Designing a minibinder against a TerB family tellurite resistance protein

This site asks a binder to cover greasy side chains while accommodating the charged ones beside them. It lies on a TerB family tellurite resistance protein from Bacteroidales, where helices and a terminal loop present a mixed surface to a 65-residue minibinder. All structures and binding outcomes here are computed, and none has been measured experimentally.

Target sequence: MNTDIKNLAAVLATVVWADGVYDEAEKVAVEEIAEALELDNAELTAAVEAALGEVENMNEEQVNEYILNNSAEIDEEEAEIVFEAALQIAIVDGVLGTEEVDNLLAVASALGIDDARAVLLIIDLAKEEEELELAF

Starting binder: SNIDFEAITVEDFKEFAKLYSGEVAELVESLGGSLKAARKYFELLAKYVPKFRSALLKFIEEKNQ

Predicted structure:
């Protein structure tokens, strides 16, 4: 993976920010992402926690700028891999609501992913997760 | 303009999906004829994808002529 771990962690942290929760389920999801992407788990975890500290007091406009700045360095070829990692975090509590989808679409846009494609990726995951609640 | 998803049959979902894109056609085929699932996912697409919404509205209007 060519994406800098710091930029990946920044994107994941903005999804945690939108959910408002960083507990055991989210930490396990970060570990699973590190394993799937063959990244050092301790390094990714530390980077996510540092990024959470950065976004902790940001408003929505500031978070959108943070997403743009960190996503700009992510290669087009890795954009969907990063987006799917972000999506994994978003669904971990079993509910996908309007605020999470709005945030995910901001992430997709910043990564250069077409909106139809991003929605289809969300649908593909929702099809596989029968217990996932779509709260719109 | 609101889309009445309850008025759309499974055959209409399949027909529209094939006209719209191969990806949406594959989605509809994967749903196994589930009308409830097709409505749910088309609602999501129409909410967030303006081109999809516009194409679906046009398809429905042409069916009702």
């Amino acid at each position: 993976m060519n994406t800098d771990i710091k930029n990946l962690a920044a994107v994941l942290a903005t999804v945690v920010w939108a959910d408002g929760v960083y507990d055991e389920a989210e930490k396990v999801a970060v570990e699973e992402i590190a394993e799937a992407l063959e990244l050092d788990n301790a390094e990714l975890t530390a980077a996510v926690e540092a990024a959470l500290g950065e976004v902790e007091n940001m408003n929505e406009e500031q978070v959108n700028e943070y997403i743009l700045n960190n996503s700009a360095e992510i290669d087009e070829e890795e954009a969907e891999i990063v987006f799917e990692a972000a999506l994994q975090i978003a669904i971990v509590d079993g509910v996908l609501g309007t605020e999470e989808v709005d945030n995910l679409l901001a992430v997709a846009s910043a990564l250069g992913i077409d909106d139809a494609r991003a929605v289809l990726l969300i649908i593909d995951l929702a099809k596989e997760e029968e217990e996932l609640e779509l709260a719109f | 303009s609101n889309i009445d998803f309850e008025a759309i049959t499974v055959e209409d979902f399949k027909e529209f999906a094939k006209l719209y894109s191969g990806e949406v056609a594959e989605l509809v085929e994967s749903l196994g004829g589930s009308l409830k699932a097709a409505r749910k996912y088309f609602e999501l697409l129409a909410k967030y994808v303006p081109k999809f919404r516009s194409a679906l509205l046009k398809f429905i209007e042409e069916k009702n002529q």

In the starting model, binder helix 3 lays K40, Y41, L44, L45 and Y48 across target V101, L105, V119, L120, I123, K127, L134 and F136, with binder V49 in the loop just beyond. From helix 2, binder E23 forms a salt bridge with target R117, while L27, S30 and L31 meet target K127. Every swap is in the binder and is made on the current lead, the best design so far.

Trial 1 is S34→D, with which the binder is expected to bind more tightly. This loop position makes no steady contact with the target as either serine or aspartate, so contacts do not explain the gain. The variant becomes the current lead.

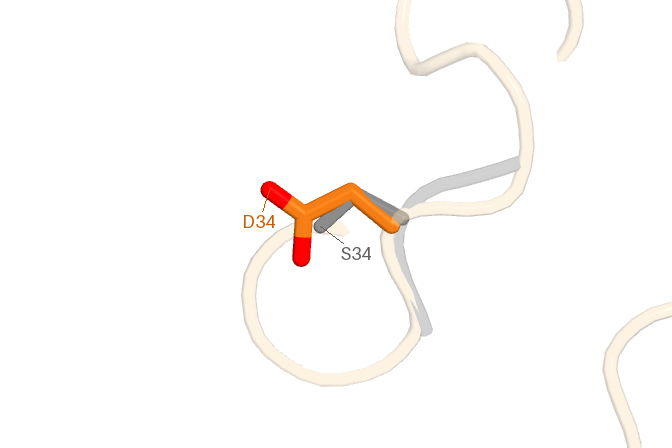
S34→D with no target residue near enough to draw; close-ups show old side chains in gray, new ones in orange and target residues in blue. These views use one predicted model apiece and draw its polar contacts as dashes; the text follows the consensus of the predictions, so the two can differ.

Trial 2 tests L31→D, and predicted binding suffers badly. In the current lead, this helix 2 leucine has no steady target contact. The aspartate gains a salt bridge with target K127, and new hydrogen bonds appear from binder L27 and K40. These contacts do not account for the loss, though aspartate's poor fit in helices may contribute. The swap is dropped.

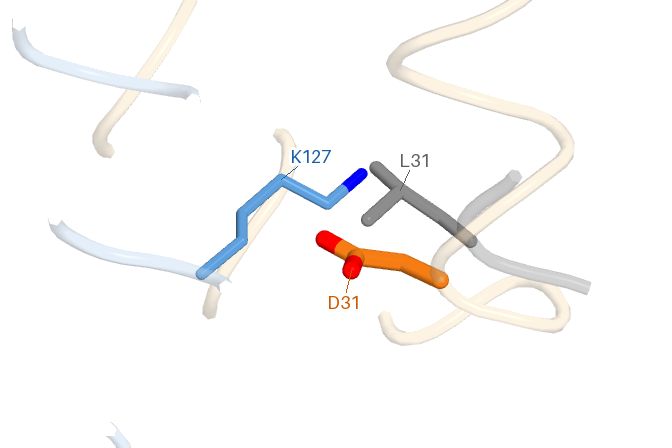
L31→D beside target K127.

In trial 3, the V49→Y variant's affinity is estimated to be far lower than that of the current lead. The loop valine rests against target D115, A116 and V119, whereas the tyrosine variant finds no reliable placement. A large ring probably cannot fit where the compact valine sits, and valine stays.

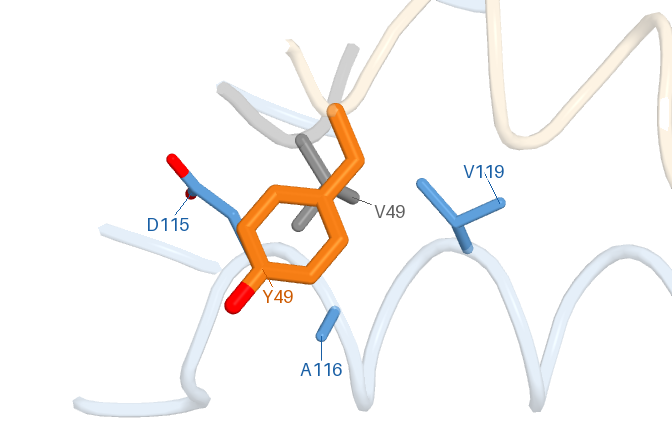
V49→Y with target D115, A116 and V119.

With K47→G in trial 4, the binder is expected to bind about as tightly as before. This helix 3 lysine only grazes target T98 and F136, and glycine makes no steady contact. The side chain seems to contribute little here, but removing it brings no gain, so the lead is unchanged.

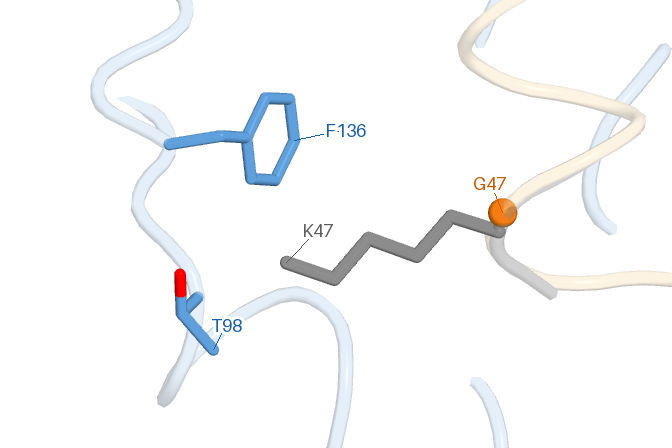
K47→G near target T98 and F136.

Trial 5 makes Y41→G, and modelled binding falls sharply. The tyrosine on helix 3 lies against target I123 and K127, and without it the complex has no dependable arrangement. Glycine likely leaves a gap over the isoleucine and may also loosen the helix. Tyrosine is retained.

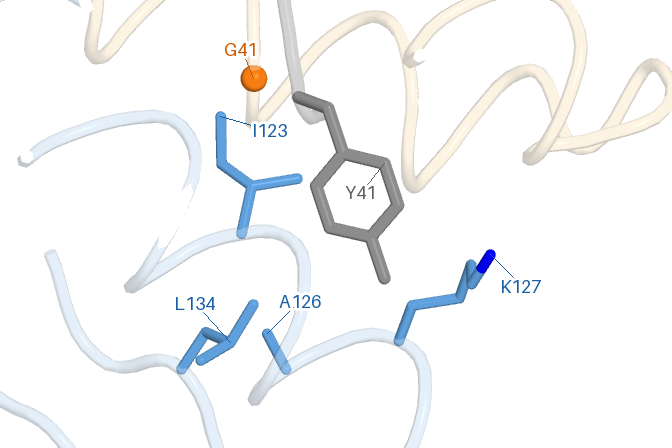
Y41→G with target I123, A126, K127 and L134.

Trial 6 combines E23→Q, Y41→L, L44→E and V49→A, and affinity is estimated to be far below the current lead's. No convincing complex emerges. The swaps remove the charge that pairs with target R117, take the ring off I123 and K127, put an acid where leucine met V119, I123 and F136, and shorten the loop valine. Any of these could hurt, and none is kept.

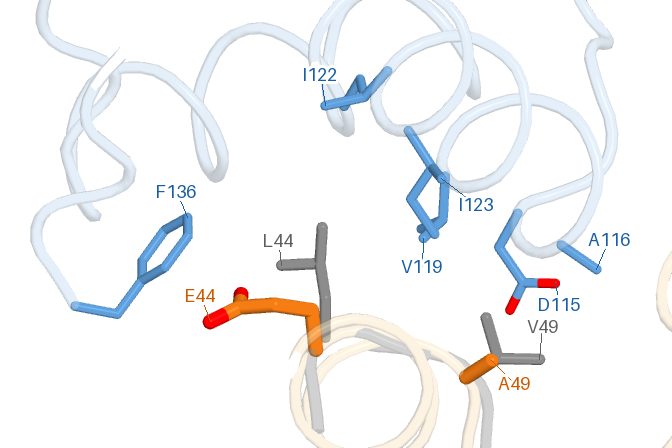
L44→E and V49→A laid onto the earlier pose, with target D115, A116, V119, I122, I123 and F136.

With L31→K, Y41→F, L44→A and L45→A in trial 7, the binder is expected to bind much less tightly. Both helix 3 leucines normally cover target V119 and I123, and the variant cannot be placed with confidence. Trimming them to alanine plausibly hollows out the interface, but the other swaps prevent a firm attribution. The set is discarded.

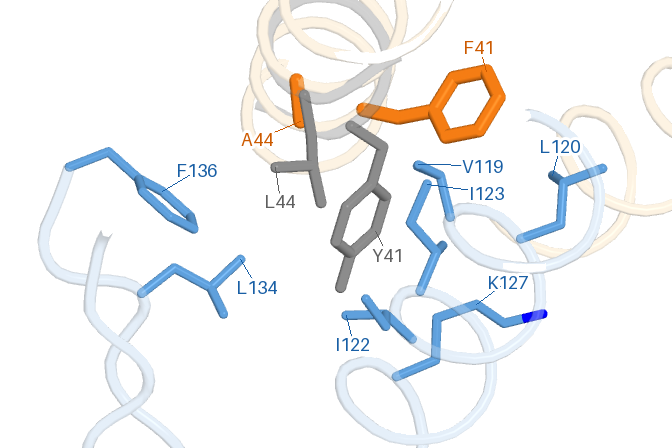
Y41→F and L44→A laid onto the earlier pose, with target V119, I122, I123, K127, L134 and F136.

Trial 8 tries Y41→R alone, and predicted binding suffers heavily. Tyrosine's contacts with target I123 and K127 give way to an uncertain docking. Arginine is long, but it lacks the aromatic ring and would bring positive charge toward the lysine, so size alone appears insufficient. The lead stands.

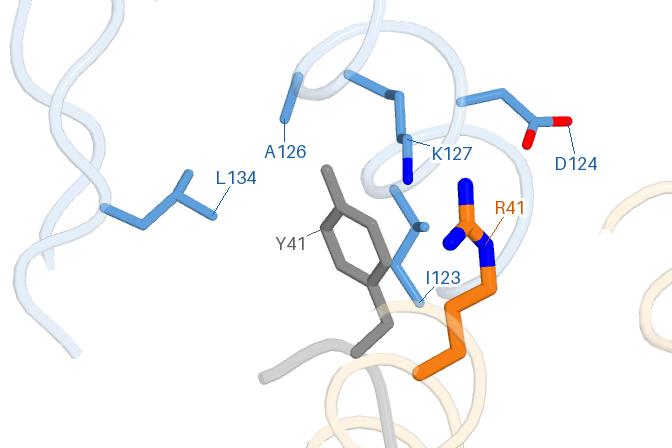
Y41→R with target I123, D124, A126, K127 and L134.

In trial 9, the variant with E23→Q, Y41→R, L44→E and P50→S has an estimated affinity far lower than the current lead's. It docks differently. Binder Q23 leaves target R117 and L120 to lie against I113 and D114, hydrogen bonding to the backbone of G112 and D114. Binder R41 touches L120 and pairs with D124 but sits near the like charge of K127, while binder E44 touches I123 and pairs with K127. Serine at the start of helix 4 loses proline's faint touch on target D115. The new polar contacts seem a poor trade for the original nonpolar fit, and the variant is set aside.

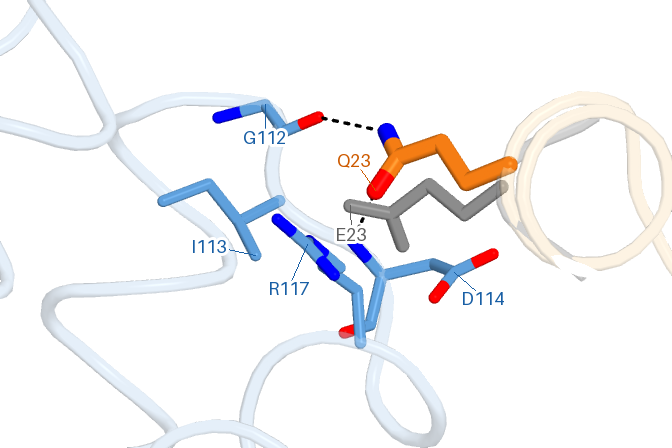
E23→Q with the old binder laid onto the variant's pose, showing target G112, I113, D114 and R117.

With L44→F in trial 10, the binder is expected to bind far more tightly. Leucine here reaches target V119, I123 and F136. Phenylalanine keeps those partners and adds V101, I122 and L134, while binder E43 and K47 settle against F136. The ring appears to fill a hydrophobic pocket between the target's helices and terminal loop that leucine only partly occupies. This becomes the current lead.

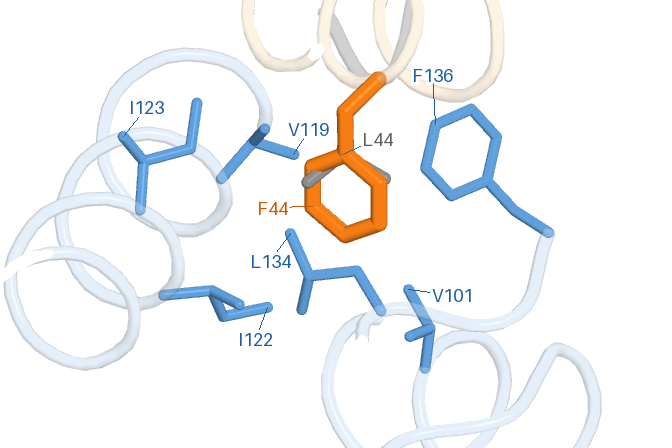
L44→F among target V101, V119, I122, I123, L134 and F136.

Trial 11 makes L27→F, and computed binding suffers. On helix 2, leucine touches target I123 and K127, whereas phenylalanine touches L120 and I123. Binder K47 gains a hydrogen bond to the backbone of target F136, but binder V24, L31 and Y41 lose their contacts with L120, K127 and L134, respectively. The extra bulk may push its neighbours off the surface, and leucine stays.

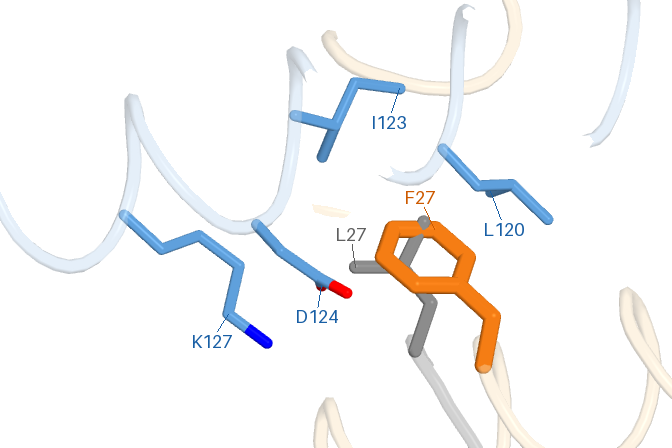
L27→F with target L120, I123, D124 and K127.

Trial 12 brings together E23→S, Y41→F, L45→F and P50→L, for an estimated affinity far below that of the current lead. The model offers no trustworthy complex. Serine cannot make the salt bridge to target R117, position 41 loses its hydroxyl, a ring may crowd leucine's place on V119, L120 and I123, and the proline near D115 is gone. The effects cannot be separated, and none of the swaps carries forward.

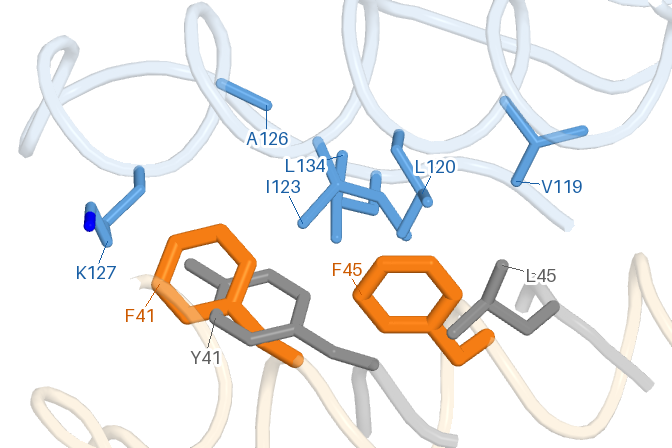
Y41→F and L45→F with target V119, L120, I123, A126, K127 and L134.

With Y41→I in trial 13, the binder is expected to bind much less tightly. Tyrosine now spans target I123, K127 and L134, while the isoleucine variant has no settled position. Hydrophobicity alone is apparently not enough, perhaps because a short, branched side chain lacks the ring's reach and flat face. Tyrosine remains.

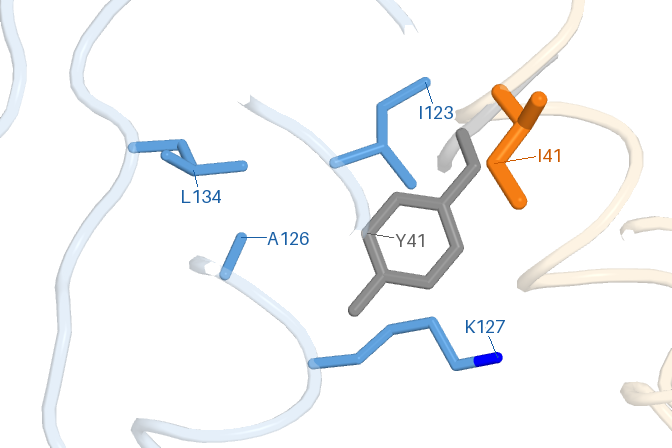
Y41→I with target I123, A126, K127 and L134.

Trial 14 combines E43→R, Y48→F, A55→S and I60→V, and predicted binding improves. At the end of helix 3, phenylalanine keeps tyrosine's contacts with target V101 and L105 and adds T98 and F136. Arginine gives up glutamate's contact with F136, and the helix 4 positions, 55 and 60, make no steady target contact before or after. Binder L27 also loses target K127, and binder Y41 loses L134. Shedding the hydroxyl may let ring 48 sit better on a nonpolar patch, but no swap is isolated. All four enter the current lead.

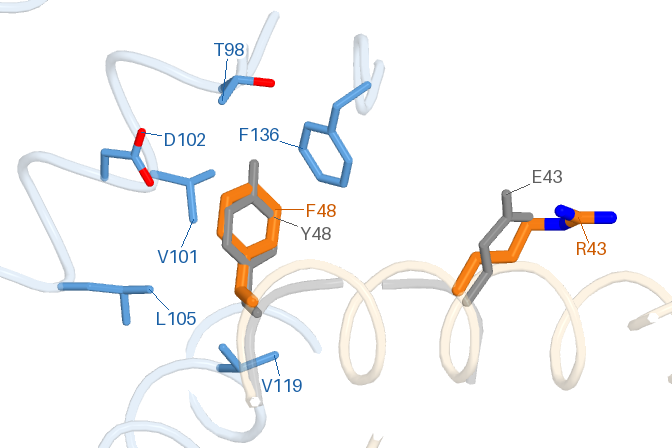
Y48→F and E43→R with target T98, V101, D102, L105, V119 and F136.

In trial 15, the variant with E23→I, K40→R, L45→M and P50→F is estimated to have far lower affinity than the current lead. Its placement is unreliable. Isoleucine cannot pair with target R117, and the other swaps alter the side chains meeting L134, the V119, L120 and I123 patch, and the edge of D115. The lost salt bridge is one suspect among several, and the lead is kept.

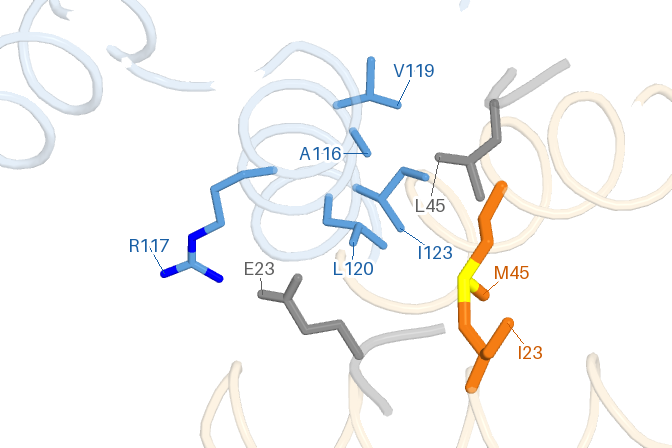
L45→M and E23→I laid onto the earlier pose, with target A116, R117, V119, L120 and I123.

With E23→K, S30→A, Y41→R and F48→M in trial 16, the binder is expected to bind far less tightly. No credible docking results. Lysine would face target R117 with a like charge, alanine cannot make serine's hydrogen bond to K127, and methionine replaces the ring on T98, V101, L105 and F136. Y41→R is already very costly alone, so this says little about the others. None is adopted.

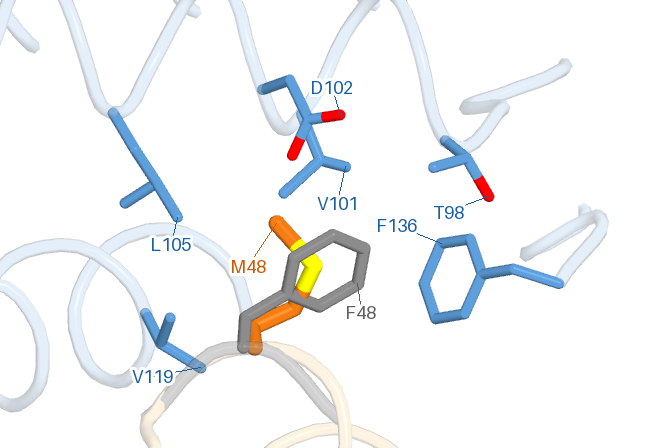
F48→M laid onto the earlier pose, with target T98, V101, D102, L105, V119 and F136.

Trial 17 makes V24→W, Y41→T, F44→M and L45→D, and modelled binding suffers severely. The variant has no well-defined position on the target. It puts a large ring where valine touches target L120, removes the rings on either side of I123, and introduces a charge against V119, L120 and I123. Several nonpolar contacts are probably disrupted together, and the lead does not change.

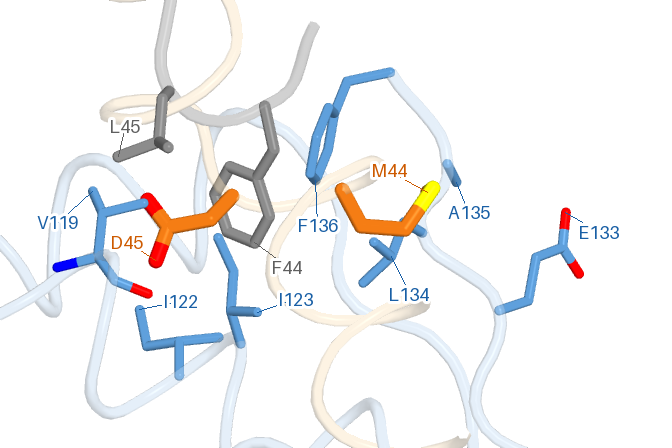
F44→M and L45→D laid onto the earlier pose, with target V119, I122, I123, L134 and F136.

In trial 18, the Y41→T variant's affinity is estimated to be far lower than that of the current lead. Tyrosine's contacts with target I123 and K127 again give way to an uncertain complex. Threonine offers a hydroxyl but no ring, which suggests, alongside glycine, arginine and isoleucine, that the broad aromatic shape matters. This swap could by itself explain the loss in trial 17, and it is dropped.

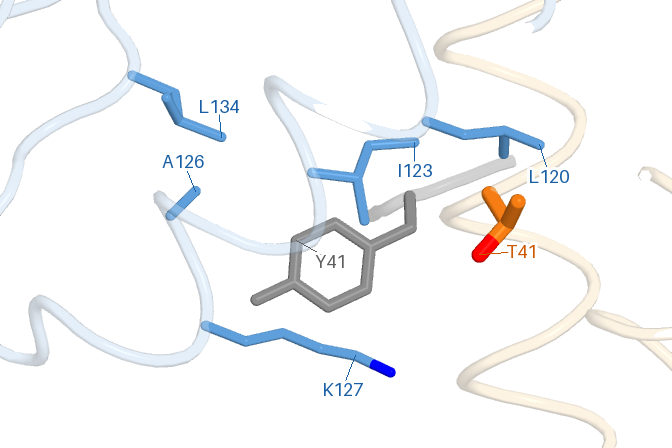
Y41→T with target L120, I123, A126, K127 and L134.

The best design overall is the lead from trial 14, carrying S34→D, E43→R, L44→F, Y48→F, A55→S and I60→V. Its interface is modelled with confidence, and it is predicted to bind far more tightly than the starting binder.

Final binder: SNIDFEAITVEDFKEFAKLYSGEVAELVESLGGDLKAARKYFRFLAKFVPKFRSSLLKFVEEKNQ

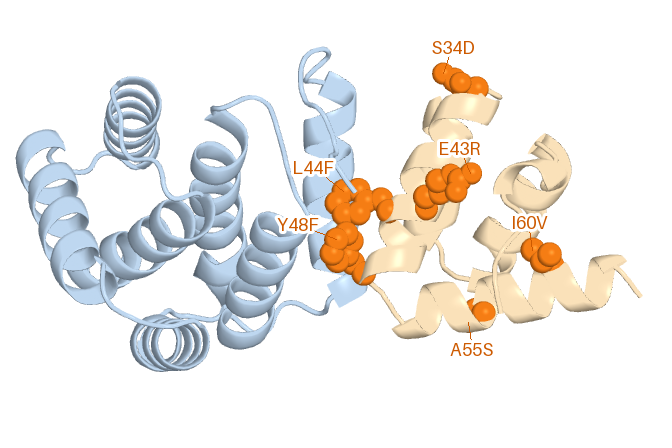
The whole final complex, with the target in pale blue, the binder in pale orange and side chains that differ from the start as orange spheres.

For this target, the predictions favor an aromatic face on binder helix 3. The clearest preferences are phenylalanine at 44, filling the pocket formed by target V101, V119, I122, I123, L134 and F136, and tyrosine at 41, lying across I123 and K127. Phenylalanine at 41 appears only alongside other swaps, so the need for the hydroxyl is unresolved. Phenylalanine at 48 covers target T98, V101, L105 and F136, though its support comes from a group of swaps.

Around those rings, the predictions favor modest aliphatic side chains: binder L27 on target I123, and binder V49 against D115, A116 and V119. Binder L45 on the central patch, E23 paired with target R117 and S30 bonded to K127 are sensible to keep, although none is tested alone. Binder D34 is favored for reasons the contacts leave open, and position 47 looks tolerant. The predictions argue against small, branched or charged replacements at 41, rings at 27 or 49, aspartate at 31, and giving up nonpolar coverage in exchange for new salt bridges.